# Designing a minibinder against a bacterial four-helix bundle

The binder covers a mostly helical surface of its target, a bacterial four-helix bundle protein. Tyrosines, a tryptophan and aliphatic side chains lie there beside a cluster of glutamates, with loop residues at the edge. The starting design, a 91-residue minibinder, meets this surface with its first two helices. All structures here are models, and the effects on binding are computed estimates that no experiment has tested.

Target sequence: MNSVAYDKAFSFALDIIELYKNLTLKKREYVLSKQILRSGTSIGANIKEGINGQSKKDFLSKISIALKEAEETEYWIELLRYSNYIDDKTSSLLLENCKEIIKILVTTIKTTKMNLKL

Starting binder: SDEEEEFAEEFIEILREALKLAKNYEERRKIVKVFAIVYIAMKKPGVSVEKLKKAVEEKLKKLNVEVSEKLKKLLERLFELYERMMRARAQ

The two are predicted to dock like this:
């Protein structure tokens, strides 16, 4: 895993933190905002743990967790959109960025599994 | 209140279980759309359980969602949660 996935996940986490501030301070939404904050910031955290891991199996484990967190973040974004807490433009930009991260993580998992002959 | 937070947390728990039943991204989106109807109703007073059930059933039909026995039980839990919330607010 190179730094591109981590850089994108870090930038995404900053976007999620700003969304969290808007949801809590301006919309008084405290349920979905907590969920998306946790999942959205965990993507980068797990990528970083994988990069710092001691083995390729440890890396694969951490990247797999990051992927699950990104997939969870997708449905929080969609639930916020369909519940009218964020507009279509905001949700589309967040979803596009989240899906790009997911594509990188899926490719990384496939490549890592091939290198481990799994 | 603590009670309102507990209702919302139970909603999230039921949603997470329902999402595990989805086989792909499109199925997850459909489940999210259905659950959004209930979440909106939980935030706004005045929607009867019967109207909510109708709205959910119509959405499931429109989206062509396959309602397995597991999903059916989760939806029943969701409507029971809504009823409990409505009773608590009526006090």
């Amino acid at each position: 895993m190179n730094s591109v996935a981590y850089d994108k996940a870090f930038s995404f986490a900053l976007d999620i933190i700003e969304l969290y501030k808007n949801l809590t301070l301006k919309k008084r939404e405290y349920v979905l905002s907590k969920q998306i904050l946790r999942s959205g910031t965990s993507i980068g955290a797990n990528i970083k743990e994988g990069i710092n891991g001691q083995s390729k199996k440890d890396f694969l484990s951490k990247i797999s967790i990051a992927l699950k967190e990104a997939e969870e973040t997708e449905y929080w974004i969609e639930l916020l959109r369909y519940s009218n807490y964020i507009d279509d433009k905001t949700s589309s930009l967040l979803l596009e960025n989240c899906k790009e991260i997911i594509k990188i993580l899926v490719t990384t998992i496939k490549t890592t599994k091939m290198n481990l002959k799994l | 209140s603590d009670e309102e937070e507990e209702f919302a947390e139970e909603f999230i728990e039921i949603l997470r279980e329902a999402l595990k039943l989805a086989k792909n991204y499109e199925e997850r989106r459909k489940i999210v759309k259905v659950f959004a109807i209930v979440y909106i109703a939980m935030k706004k007073p005045g929607v009867s359980v019967e109207k909510l059930k109708k709205a959910v059933e119509e959405k499931l039909k429109k989206l062509n969602v396959e309602v397995s026995e597991k999903l059916k039980k989760l939806l029943e839990r969701l409507f029971e949660l809504y009823e409990r919330m409505m009773r608590a607010r009526a006090q």

Each variant is compared with the parent sequence, meaning the best design up to that point. All replacements are in the binder.

1. What does p.Val32Phe + p.Tyr39Leu do to the interface? Prediction: a large loss. In the parent sequence, these helix 2 residues touch different patches: Val32 sits against target Tyr75, Glu78 and Leu79, while Tyr39 hydrogen-bonds to target Glu29 and rests on its Leu32 and Ser83. The variant cannot be placed reliably on the target. Phenylalanine may crowd its site, and leucine cannot make the hydrogen bond, so either could be responsible.

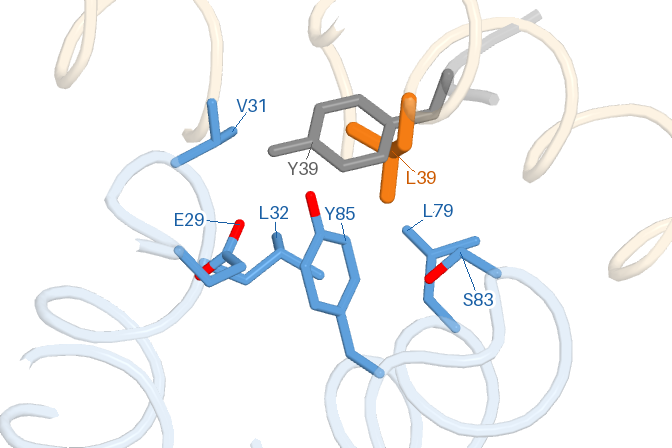
The p.Tyr39Leu site near target Glu29, Leu32 and Ser83, with the old side chain gray, the new one orange and target residues blue. In every panel, a dashed line is a polar contact in that particular model; the description keeps to bonds found in a majority of the models.

2. How does p.Ala36Leu + p.Tyr39Gln fare? Prediction: it scores far below the parent sequence. Binder Ala36 lies against target Tyr82, where leucine may not fit. Glutamine at 39 can form hydrogen bonds but lacks tyrosine's reach and flat ring. With no dependable binding mode to inspect, both explanations remain tentative.

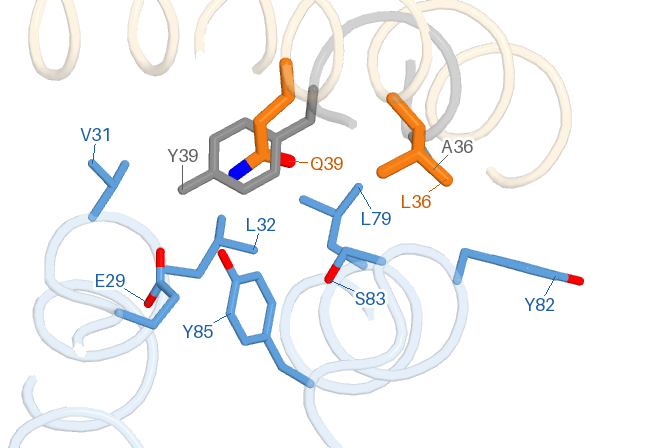
The p.Ala36Leu and p.Tyr39Gln sites with target Glu29, Leu32, Tyr82 and Ser83.

3. What happens with p.Tyr25Lys + p.Ile40Lys? Prediction: binding is essentially unchanged. On helix 2, Tyr25 contacts target Glu74 and Lys99 and hydrogen-bonds to Glu78, whereas Lys25 only grazes Glu74. Lys40 leans on target Ser83 as isoleucine does. Both positions seem tolerant of lysine, but the parent sequence stays.

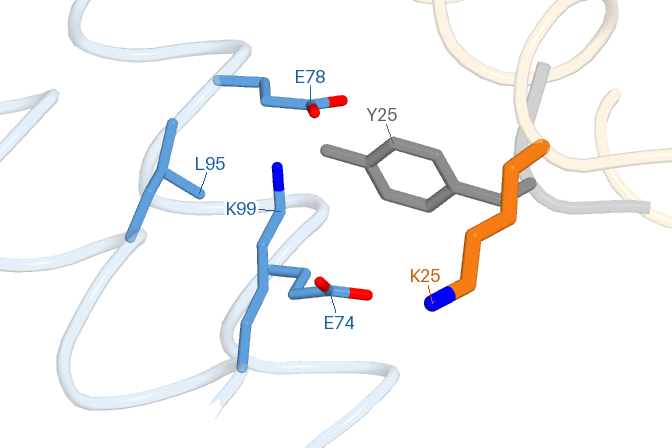
The p.Tyr25Lys site with target Glu74, Glu78 and Lys99.

4. What is the effect of p.Ile12Ala + p.Arg29Asn? Prediction: the modelled interface deteriorates. Ile12, on helix 1, nestles among target Val31, Gln35 and Trp76, and Arg29, on helix 2, forms a salt bridge with target Glu78. The pair removes both nonpolar bulk and a complementary charge. Either could matter, and the variant's position on the target is uncertain.

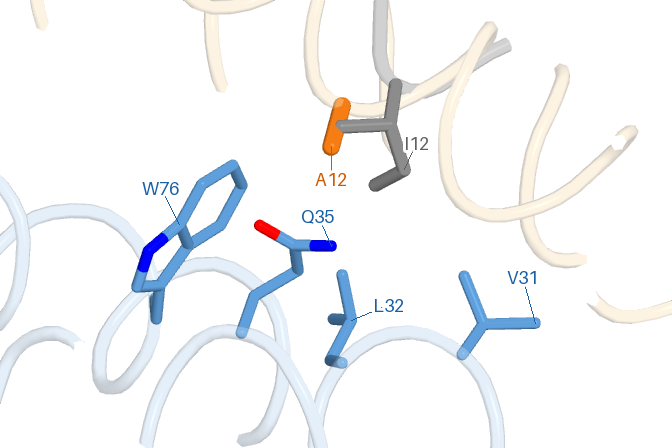
The p.Ile12Ala site with target Val31, Gln35 and Trp76.

5. How does p.Leu19Val compare? Prediction: a gain. The shorter valine keeps this helix 1 position in contact with target Tyr75. Meanwhile, binder Arg28 gains salt bridges to target Glu74 and Glu78, and binder Tyr25 shifts its packing from Glu74 to Glu78. A smaller side chain may let the neighboring helix settle closer to the acidic patch. This variant becomes the parent sequence.

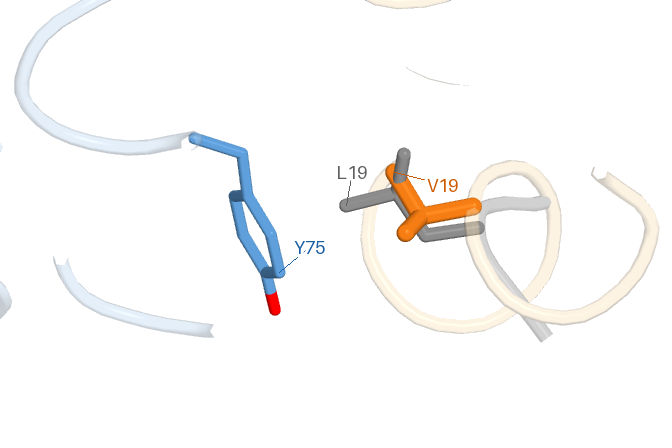
The p.Leu19Val site beside target Tyr75.

6. What follows from p.Arg16Lys + p.Val32Ile? Prediction: binding is reduced. Binder Arg16 hydrogen-bonds to target Gln35 and pairs with Glu72, while Lys16 here just lies against Tyr75 and Trp76. Ile32 adds target Tyr75 to valine's current partners, Glu78, Leu79 and Tyr82. However, binder Leu15 loses target Trp76, and Val19 loses Tyr75. The extra bulk at 32 may displace helix 1, though the lost polar contacts could also contribute.

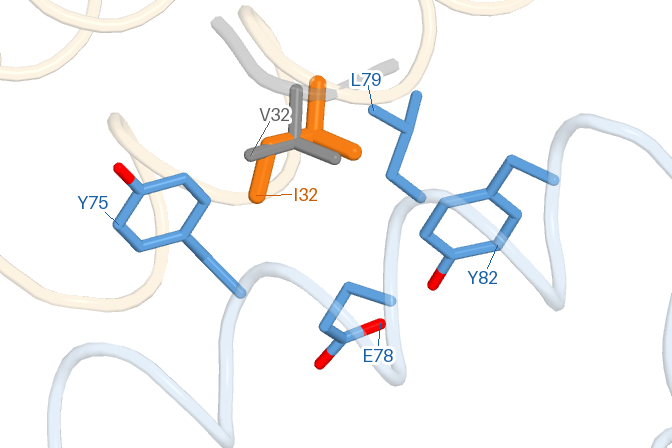
The p.Val32Ile site with target Tyr75, Glu78, Leu79 and Tyr82.

7. Where does p.Leu15Phe + p.Leu81Val leave the design? Prediction: far above the parent sequence. On helix 1, Leu15 reaches only target Trp76, but Phe15 spans Tyr75, Trp76 and Leu79. Binder Phe11 also gains contact with target Leu79. Position 81, on helix 4, makes no lasting target contact with either side chain. A ring filling this hydrophobic patch is the likelier explanation, although the replacements are not tested separately. Both are carried forward.

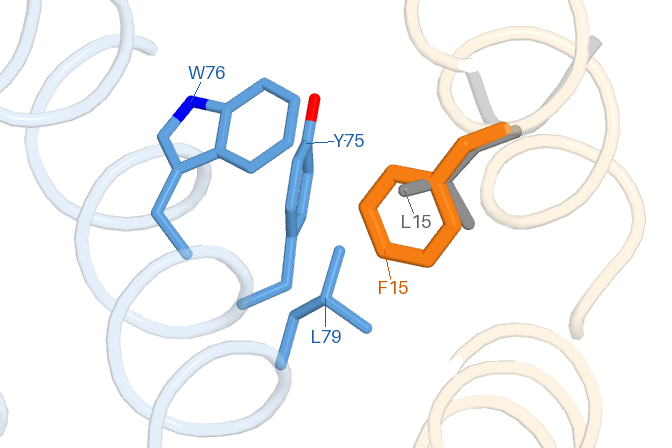
The p.Leu15Phe site with target Tyr75, Trp76 and Leu79.

8. What comes of p.Tyr25Ile + p.Ala36Ile? Prediction: a large loss. Binder Tyr25 now hydrogen-bonds to target Glu78 and Lys99, which isoleucine cannot do. At 36, a branched side chain takes alanine's place against target Tyr82. No convincing complex emerges, but the earlier tolerance of lysine at 25 makes crowding at 36 a reasonable suspect.

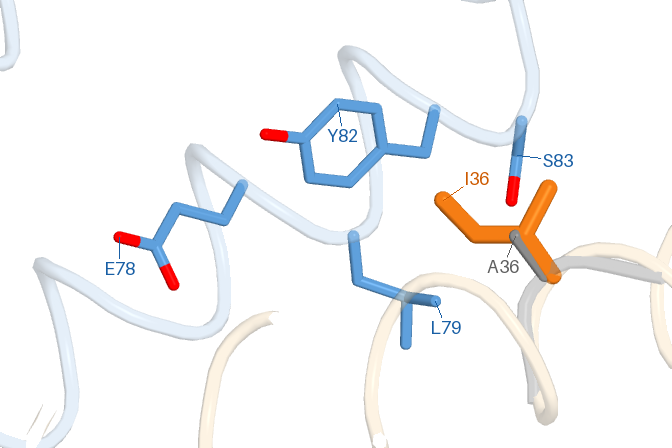
The p.Ala36Ile site near target Tyr82 and Ser83, with the variant superimposed on the earlier design's pose.

9. How does the interface respond to p.Phe15Tyr + p.Ala36Leu? Prediction: it deteriorates sharply. Tyrosine adds a hydroxyl to the ring lying on target Tyr75, Trp76 and Leu79, and leucine enlarges the residue facing target Tyr82. As with the earlier replacements of binder Ala36, the model finds no reliable placement. That suggests limited room there, though a second replacement is present each time.

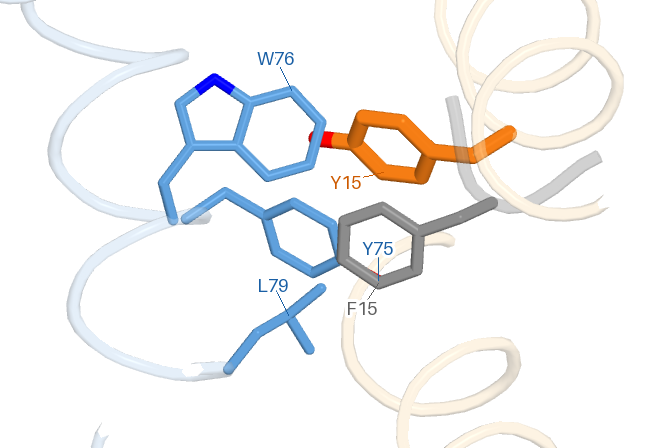
The p.Phe15Tyr site with target Tyr75, Trp76 and Leu79.

10. What does p.Phe15Tyr + p.Phe35Tyr change? Prediction: binding is reduced. Tyr15 keeps phenylalanine's packing and adds a hydrogen bond to the backbone of target Tyr75. Position 35, on helix 2, only brushes target Leu79 with either ring. Binder Tyr39 picks up target Val31, but Tyr25 loses its hold on target Glu78 and Lys99. The new hydrogen bond apparently does not pay for that loss.

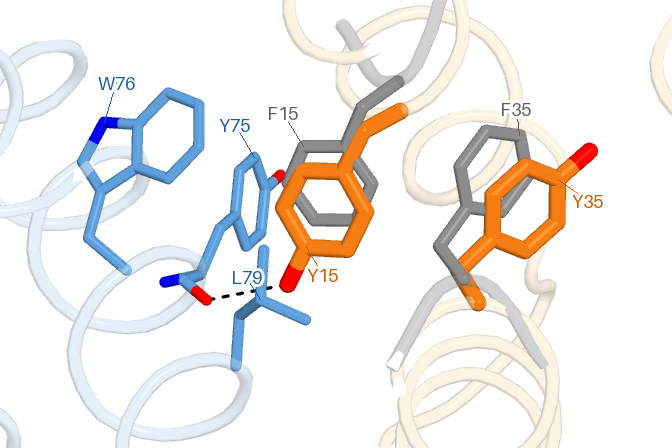
The p.Phe15Tyr and p.Phe35Tyr sites with target Tyr75, Trp76 and Leu79.

11. What does p.Val32Leu do on its own? Prediction: a large loss. Binder Val32 touches target Glu78, Leu79 and Tyr82, while leucine keeps Glu78 and Tyr82 but loses Leu79. This single replacement shows how selective the position is in the model. Leucine is longer and branches farther from the backbone, so it probably fits poorly where compact valine sits well.

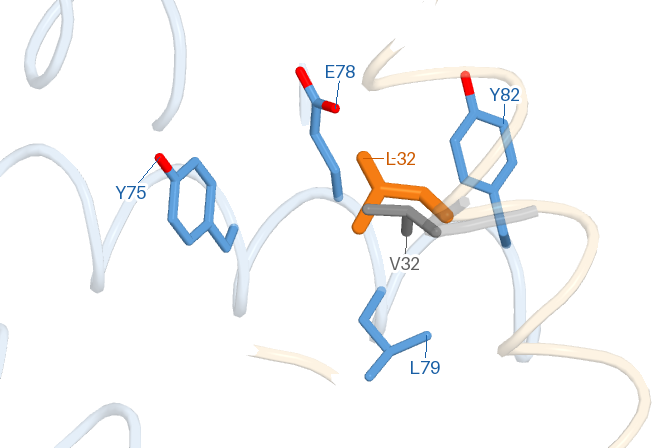
The p.Val32Leu site with target Tyr75, Glu78, Leu79 and Tyr82.

12. How does p.Phe15Tyr + p.Lys43Met rank? Prediction: below the parent sequence. Binder position 43, on helix 2, just skims target Tyr85 before and after. Tyr15 again hydrogen-bonds to the backbone of target Tyr75, and binder Tyr25 again loses target Glu78 and Lys99. Seeing the same pattern with a different companion replacement points to the added hydroxyl, which may shift how the binder sits.

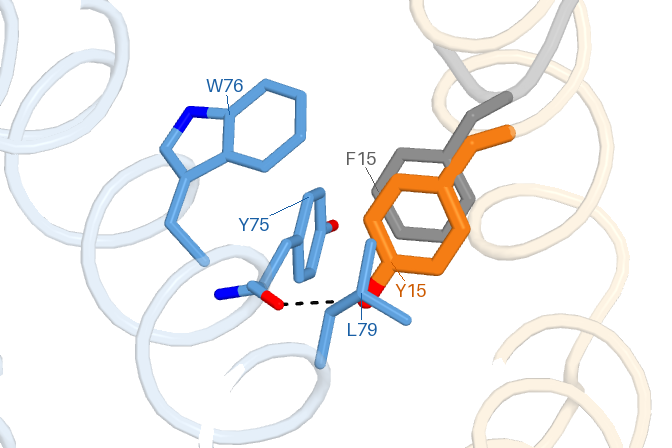
The p.Phe15Tyr site with target Tyr75, Trp76 and Leu79.

13. What is the result of p.Ile12Phe + p.Tyr39Gln? Prediction: binding is greatly reduced. A rigid ring replaces the isoleucine fitted among target Val31, Gln35 and Trp76. The binder also gives up the tyrosine that hydrogen-bonds to target Glu29 and now rests on its Leu32 and Tyr85. The modelled complex is too uncertain to show which matters more.

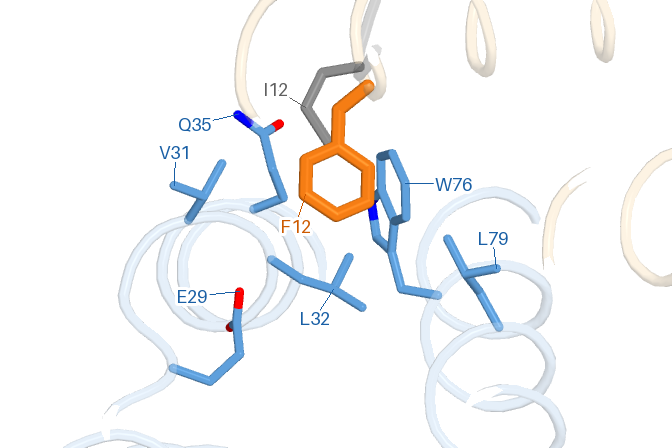
The p.Ile12Phe site with target Val31, Gln35 and Trp76.

14. What about p.Arg16Lys + p.Tyr25Arg? Prediction: the modelled interface improves. Lys16 gives up the hydrogen bond to target Gln35 but keeps the Glu72 salt bridge, lies on Trp76 and avoids arginine's close approach to the positive target Arg38. Arg25 trades tyrosine's hydrogen bonds for a salt bridge with target Glu74, despite sitting near positive Lys99. Binder Arg29 also nears that lysine, and packs against target Tyr82 instead of hydrogen-bonding to it. Better charge pairing overall may explain the gain, and both replacements enter the parent sequence.

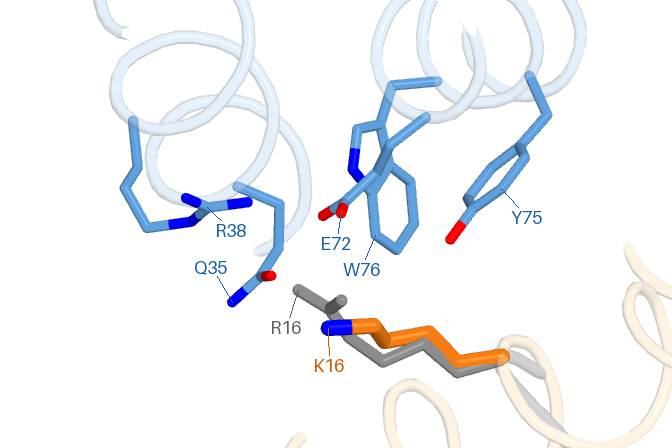
The p.Arg16Lys site with target Gln35, Arg38, Glu72 and Trp76.

15. What does p.Lys16Pro + p.Lys33Pro bring? Prediction: a loss. Pro16 touches target Tyr75 and Trp76 but cannot keep the Glu72 salt bridge, while Pro33, on helix 2, still meets target Tyr82. Binder Ile12, Arg25 and Arg28 lose packing against target Val31, Glu74 and Tyr75, respectively. Proline lacks the backbone hydrogen that a helix needs, so distortion could explain these scattered losses.

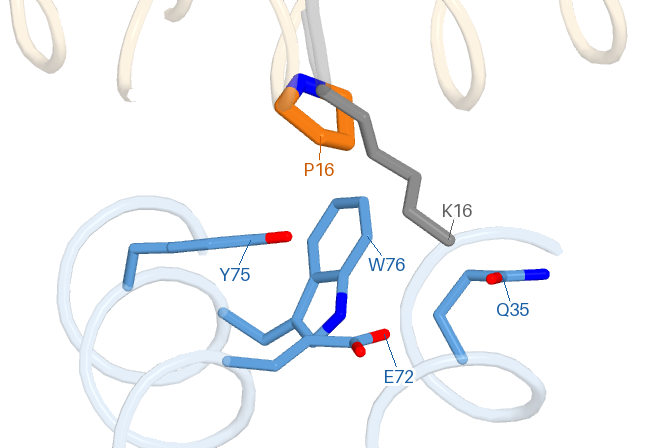
The p.Lys16Pro site with target Glu72, Tyr75 and Trp76.

16. How does p.Ile12Arg + p.Tyr39Gln perform? Prediction: it scores far below the parent sequence. Arginine brings a charge to the largely nonpolar site by target Val31 and Trp76, and glutamine again removes the binder ring beside target Leu32 and Tyr85. Both are plausible costs, but the variant has no trustworthy pose in which to check them.

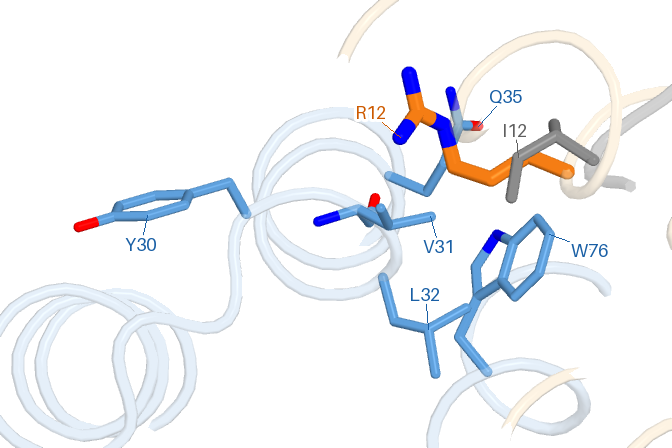
The p.Ile12Arg site with target Val31, Gln35 and Trp76.

17. What is the outcome of p.Arg28Gln + p.Val32Tyr? Prediction: the modelled interface deteriorates greatly. On helix 2, Arg28 forms salt bridges with target Glu74 and Glu78, whereas neutral Gln28 makes no consistent contact. Tyr32 touches target Tyr75 in place of Glu78, Leu79 and Tyr82. Binder Arg25 and Arg29 lose packing too. Lost charge and excess bulk may together unseat the helix.

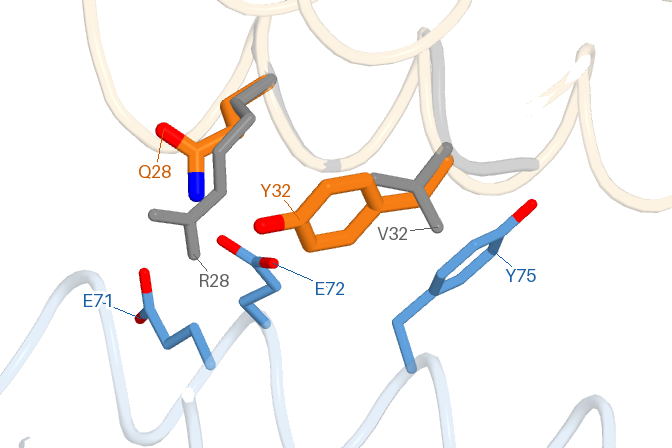
The p.Arg28Gln and p.Val32Tyr sites near target Glu71, Glu72 and Tyr75, with the old binder superimposed on the new pose.

18. What difference does p.Ala8Phe make? Prediction: binding is about the same. Either side chain at this helix 1 position touches target Val31. Binder Ala36 gains contact with target Ser83, and Tyr39 with Val31, without a clear benefit. The position seems to have spare room, and the parent sequence keeps alanine.

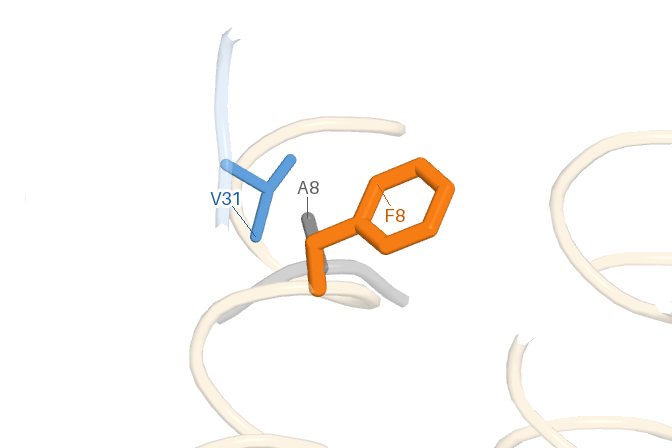
The p.Ala8Phe site beside target Val31.

The best design overall is variant 14, which carries p.Leu15Phe + p.Arg16Lys + p.Leu19Val + p.Tyr25Arg + p.Leu81Val. It scores far above the starting design, and its interface is modelled with confidence.

Final binder: SDEEEEFAEEFIEIFKEAVKLAKNREERRKIVKVFAIVYIAMKKPGVSVEKLKKAVEEKLKKLNVEVSEKLKKLLERLFEVYERMMRARAQ

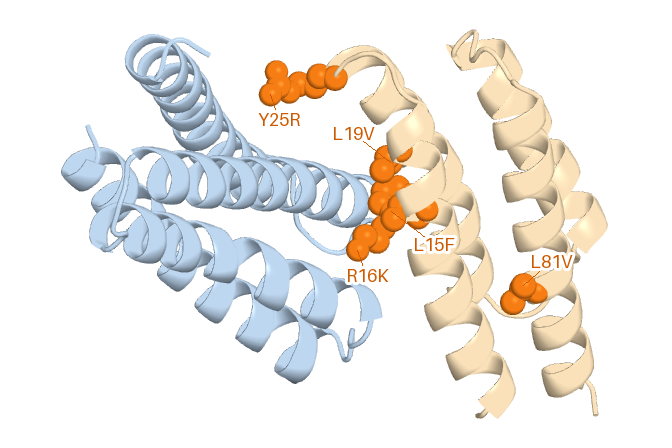
The final complex, with the target pale blue, the binder pale orange and side chains that differ from the start shown as orange spheres.

On this target, the predictions favor a closely fitted hydrophobic center. Binder Phe15 covers target Tyr75, Trp76 and Leu79, supported by Phe11 and a compact Val19, while Ile12 fits against target Val31 and Trp76. Helix 2 does best with small side chains facing target Tyr82, namely Val32 and Ala36, and with Tyr39 reaching target Glu29. The evidence for 12, 36 and 39 comes only from paired replacements.

Around that center, the predictions favor positive binder side chains opposite the target's glutamates: Lys16 for Glu72, Arg25 and Arg28 for Glu74, and Arg28 and Arg29 for Glu78. Binder positions 8 and 40 appear more forgiving. The changes to avoid, on these models, are extra bulk at 32 or 36, a hydroxyl on the ring at 15, prolines within the contact helices, and giving up Ile12, Tyr39 or the arginines at 28 and 29.